Engineer: The target is the acetolactate synthase small subunit from Candidatus Gottesmanbacteria: MTRQLSNIIIWAENKTGVFFRILWLFRRKQFNIESATVGHSETPGITRFTITVAGNENQIANMVKQITKLVNVIKAETVATDMLVYRELALMKVAVKNSREKGDILRVIEHFRGRAINMAKNTVTIEVTGDENKIDAFYENMKDFAVLEFVRTGRTALFK

The starting minibinder is: GLAEIADKILDLVDRNTDDEEFMDEMDELFEEYKEELDEIPASDDEYDLVQKAMDALRAYSNGESDSLEDSKAMARYFAELLKNQEKRNQ

Analyst: All structures and binding effects here are computed predictions, presumably reasonable but not measured.

Engineer: Binder Tyr47 rests against target Phe19 and Val38. Can the Tyr47 to Lys candidate out-bind the start?

Analyst: No, it is predicted to fall far short, with no reliable placement. Lysine probably suits this nonpolar patch poorly, replacing a broad ring with a flexible, charged chain.

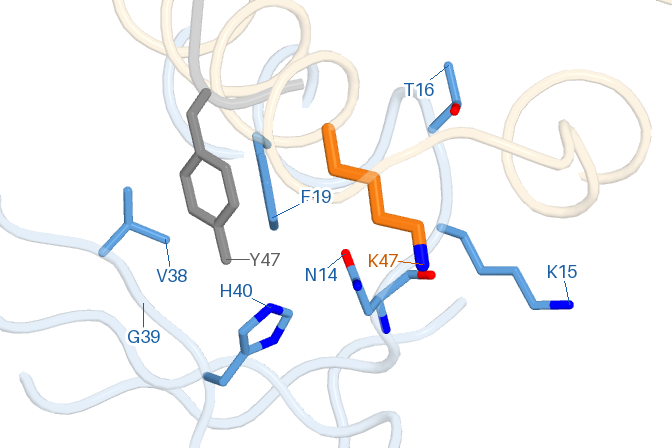
Binder Tyr47 to Lys, old side chain gray and new orange, with target residues including Phe19 and Val38 in blue. These views use one predicted model apiece and draw its polar contacts as dashes; some don't hold up in repeat predictions, and the text doesn't count them.

Engineer: Binder loop residue Ile40 touches target Thr16, and their backbones hydrogen-bond. Is the binder improved by Ile40 to Val?

Analyst: It appears so in the prediction, and this becomes the baseline. Val40 keeps both contacts and adds a hydrogen bond from its backbone to Thr16. The shorter side chain may let the loop settle better.

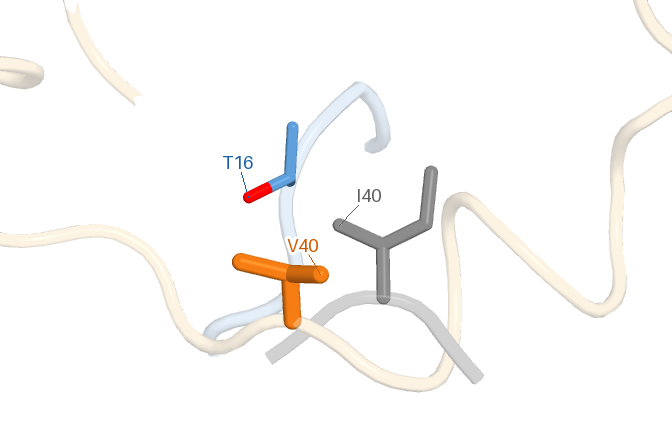
Binder Ile40 to Val beside target Thr16.

Engineer: Binder Leu37 grazes target Thr16 and Arg21, and binder Gln85 grazes Thr16. Would you expect Leu37 to Thr with Gln85 to Ser to help engagement?

Analyst: No, I expect them to hinder it greatly. No dependable complex emerges, which such faint contacts don't explain.

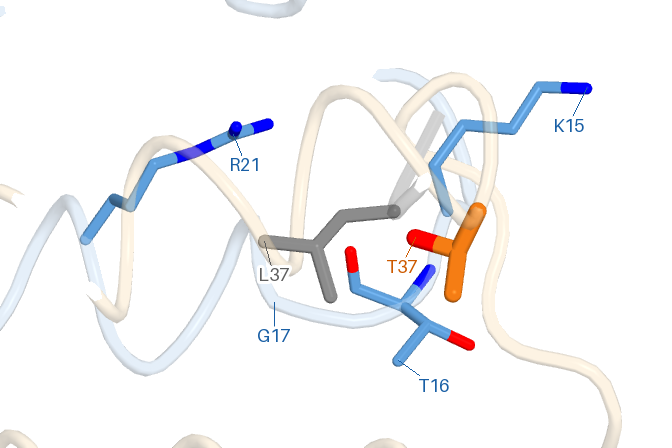
Binder Leu37 to Thr near target Thr16, Gly17 and Arg21.

Engineer: Binder Asp24 forms a salt bridge with target Arg28, and binder Leu81 meets target Phe20. Can Asp24 to Trp with Leu81 to Ile out-bind the baseline?

Analyst: No, predicted binding falls far short. Lost charge pairing, tryptophan's bulk or isoleucine's branching in helix 4 could each contribute.

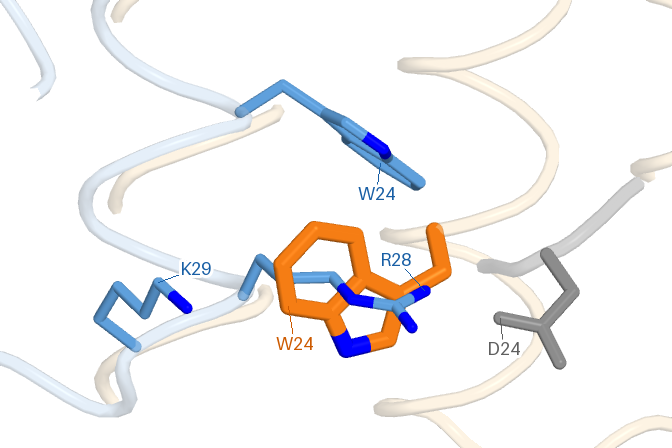
Binder Asp24 to Trp near target Trp24, Arg28 and Lys29.

Engineer: Binder Phe78, in helix 4, lies against target Gly17 and Phe20. Is Phe78 to Glu an improvement?

Analyst: It appears not; modelled binding worsens sharply, leaving no convincing pose. Glutamate probably puts an unpaired charge where two aromatic rings meet.

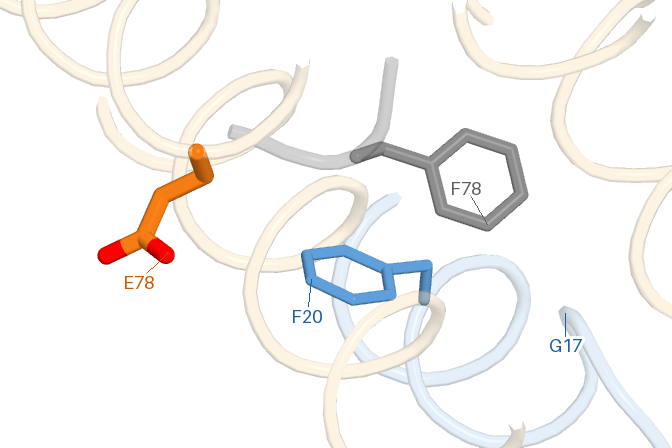
Binder Phe78 to Glu beside target Gly17 and Phe20.

Engineer: In the binder's loop, Pro41 skims target Asn14, Lys15 and Thr16, while Ala42 touches the first two and hydrogen-bonds to Asn14's backbone. Should Pro41 to Ala with Ala42 to Gly help engagement?

Analyst: No, they are predicted to hinder it badly. Both edits add backbone freedom, which may make the loop harder to hold in place.

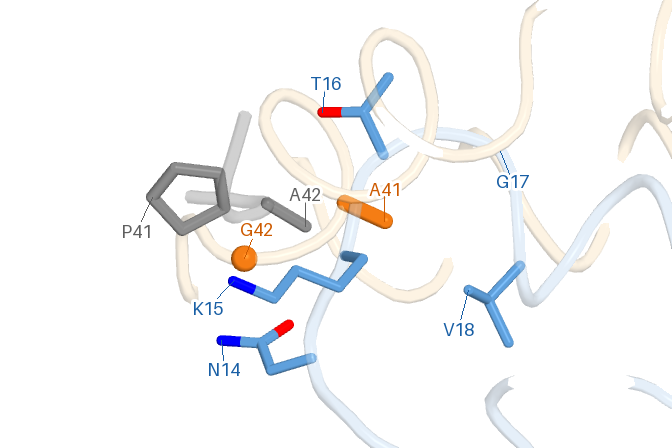
Binder Pro41 to Ala and Ala42 to Gly near target Asn14, Lys15 and Thr16.

Engineer: Binder Ala42 still meets target Asn14 and Lys15, and binder Leu82 just reaches target Thr16. Can Ala42 to Met with Leu82 to Asn beat the baseline?

Analyst: No, it falls far short in the prediction. Methionine may be too long for the loop site, or asparagine may destabilize helix 4.

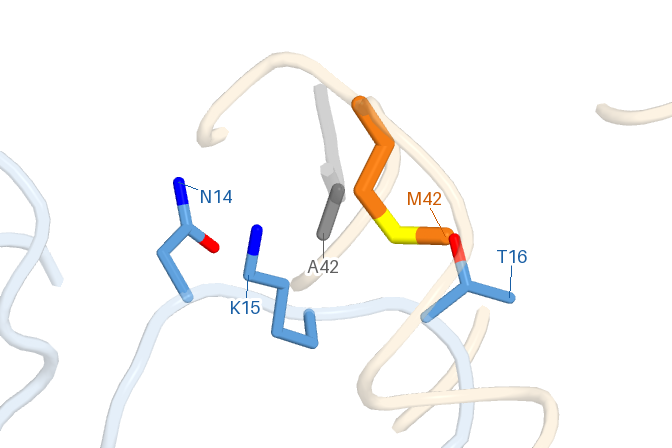
Binder Ala42 to Met near target Asn14, Lys15 and Thr16.

Engineer: Binder Met23, in helix 2, lies across target Trp24, Arg27 and Arg28. Is the binder improved by Met23 to Gln, plus Leu82 to Val at the interface's edge?

Analyst: It appears not; predicted binding is much worse. A polar amide may replace methionine poorly against tryptophan and the arginine stems, though the valine could also matter.

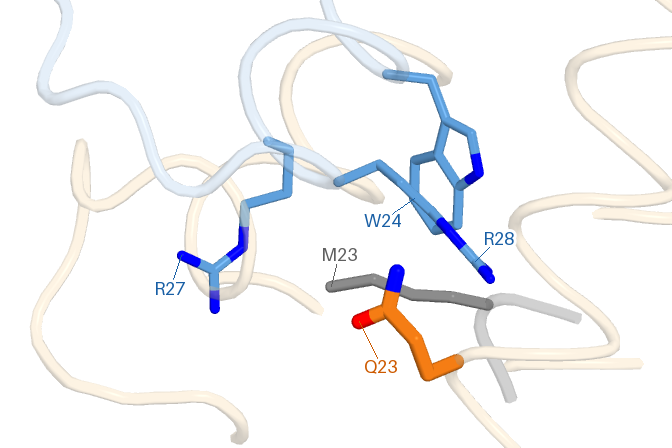
Binder Met23 to Gln beside target Trp24, Arg27 and Arg28.

Engineer: Would you expect binder Met23 to Gly at that same patch to help, together with Leu37 to Thr near target Thr16 and Arg21?

Analyst: No, I expect a severe setback. Glycine removes the packing side chain and may loosen the helix. However, Leu37 to Thr also appears in an earlier poor candidate, so it may share the blame.

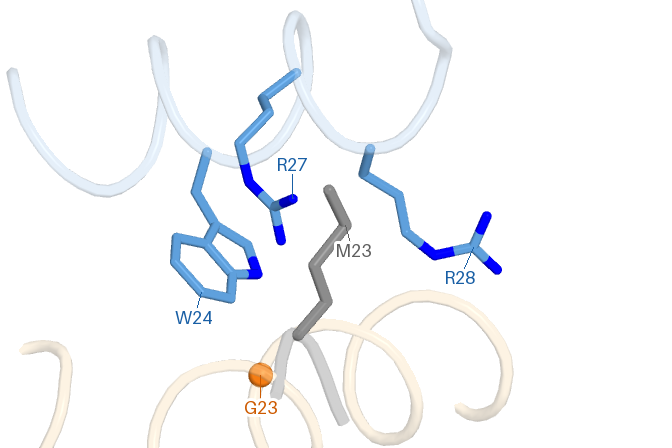
Binder Met23 to Gly beside target Trp24, Arg27 and Arg28.

Engineer: In binder helix 2, Phe22 brushes target Trp24, while Phe30 presses against target Arg21 and Trp24. Can Phe22 to Ile with Phe30 to Trp out-bind the baseline?

Analyst: No, it is predicted to fall far short, without a settled position. Reshaping both aromatic side chains may disturb the binder's core as well as its interface.

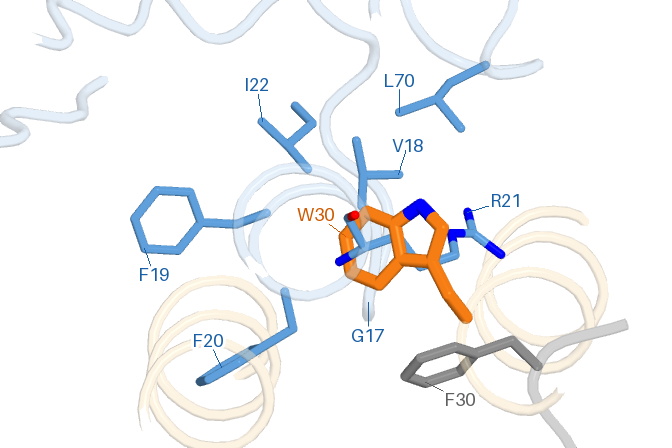
Binder Phe30 to Trp near target Phe20 and Arg21.

Engineer: Binder Asp44, in helix 3, hydrogen-bonds to target His40; binder Ala75, in helix 4, has no lasting target contact. Is the binder improved by Asp44 to Glu with Ala75 to Met?

Analyst: It appears so; predicted binding improves, and both edits join the baseline. Glu44 lies against His40, and Met75 reaches target Trp24. Longer side chains plausibly close gaps, though neither edit can be credited alone.

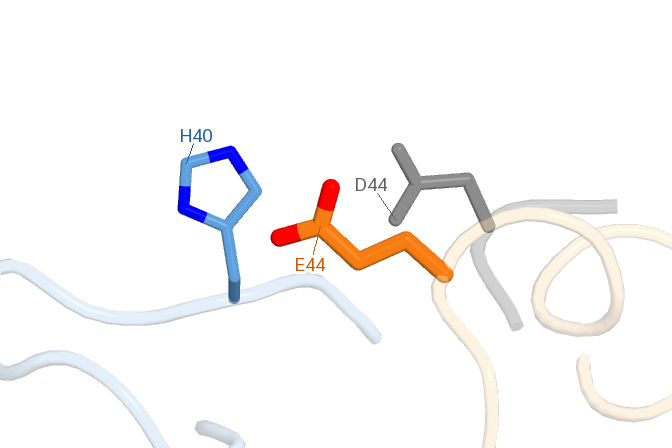
Binder Asp44 to Glu beside target His40.

Engineer: Binder Glu39 grazes target Lys15, and binder Val50 sits against target Phe19 and Val38. Would you expect Glu39 to Asp with Val50 to Ala to help?

Analyst: No, modelled engagement suffers greatly. Alanine may leave a hollow between helix 3 and the nonpolar patch, and aspartate may weaken the end of helix 2.

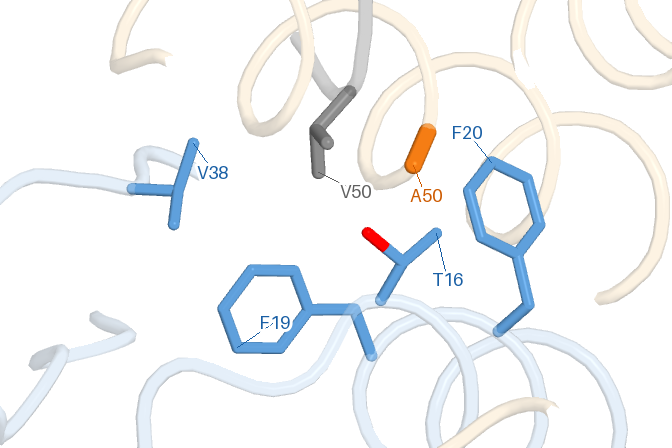
Binder Val50 to Ala near target Phe19 and Val38.

Engineer: Binder Ala42 now touches target Asn14, Lys15 and Phe19. Binder Met54, in helix 3, covers target Leu23, Ala36, Thr37, Val38 and Phe49. Can Ala42 to Val with Met54 to Leu out-bind the baseline?

Analyst: Yes, the prediction says it can, and both carry forward. Leu54 keeps the same partners, while Val42 touches target Thr16 and Phe19 and hydrogen-bonds through its backbone to Asn14. Binder Leu37 gains a backbone hydrogen bond with target Gly17, though binder Asp24 loses its salt bridge. Compact, branched side chains may fit more snugly, but their effects can't be separated.

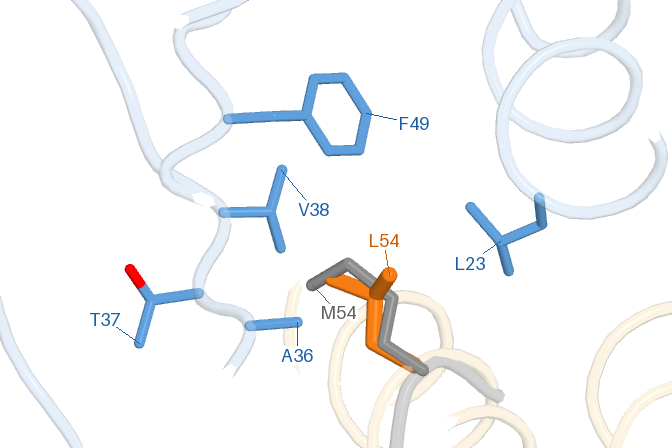
Binder Met54 to Leu among target Leu23, Ala36, Thr37, Val38 and Phe49.

Engineer: Binder Glu39 has only glancing contact with target Lys15. Is the binder improved by Glu39 to Trp?

Analyst: It appears not; computed binding worsens greatly, and placement becomes uncertain. That slight contact doesn't explain so large a loss.

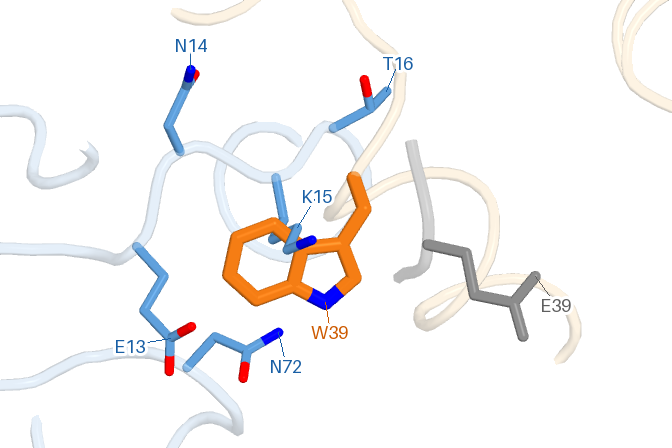
Binder Glu39 to Trp near target Asn14, Lys15 and Asn72.

Engineer: Binder Asp38 forms a salt bridge with target Arg21, and binder Phe78 now meets target Thr16 and Phe20. Should Asp38 to Asn with Phe78 to Glu help engagement?

Analyst: No, they are predicted to hinder it severely. Asparagine gives up the charge pairing, but Phe78 to Glu is already very damaging alone, so the bridge's worth stays unclear.

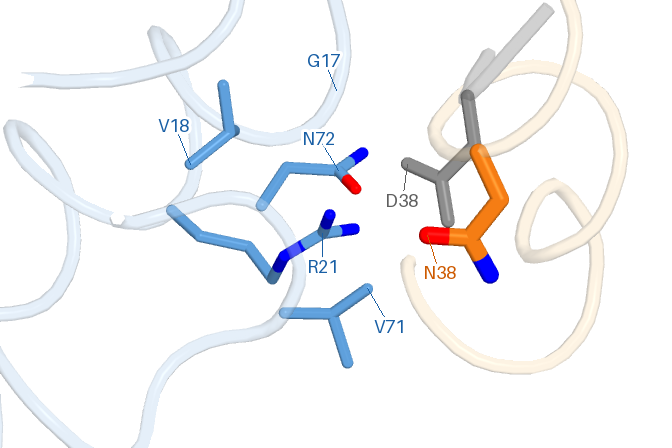
Binder Asp38 to Asn near target Arg21, Val71 and Asn72.

Engineer: Binder Phe30 now rests on target Phe20. Can the Phe30 to Ile candidate out-bind the baseline?

Analyst: No, it falls far short, with no trustworthy complex predicted. Isoleucine is also nonpolar, so the ring's size and flat shape probably matter.

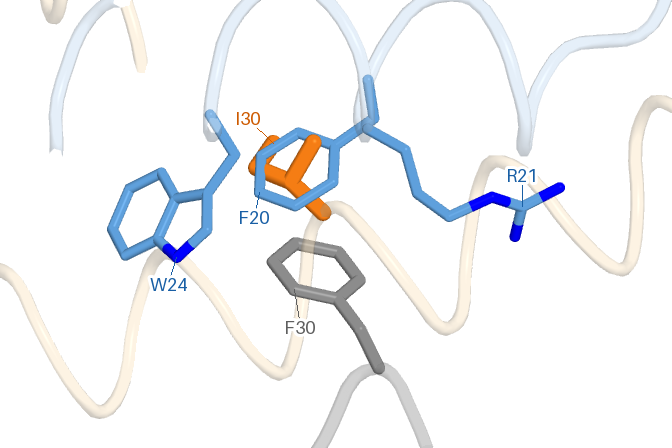
Binder Phe30 to Ile near target Phe20, Arg21 and Trp24.

Engineer: Which design is best overall?

Analyst: The one combining Ile40 to Val, Ala42 to Val, Asp44 to Glu, Met54 to Leu and Ala75 to Met, which is predicted to bind far better than the start: GLAEIADKILDLVDRNTDDEEFMDEMDELFEEYKEELDEVPVSEDEYDLVQKALDALRAYSNGESDSLEDSKAMMRYFAELLKNQEKRNQ

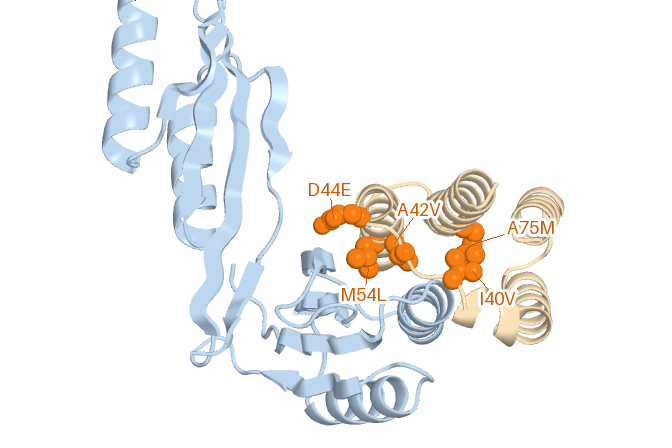
The final complex, target pale blue and binder pale orange, with side chains that differ from the start as orange spheres.

Engineer: What does this target want from a binder?

Analyst: The predictions favor well-fitted nonpolar cover for the target helix bearing Phe19, Phe20, Leu23 and Trp24, and for the neighboring strand around Val38. On the binder, that means aromatic rings at Phe30, Tyr47 and Phe78, flexible methionines at 23 and 75, and branched side chains at Val50 and Leu54. Compact valines at binder positions 40 and 42 suit a loop whose backbone hydrogen-bonds to target Thr16 and Asn14.

Around that center, binder Asp19, Asp27 and Asp38 pair with target Arg27, Arg28 and Arg21 respectively, and binder Glu44 meets target His40.

Single edits argue against lysine at binder position 47, glutamate at 78, isoleucine at 30 and tryptophan at 39. Less certainly, since the edits come paired, the predictions disfavor loosening the loop or removing nonpolar bulk at 23, 37 and 50.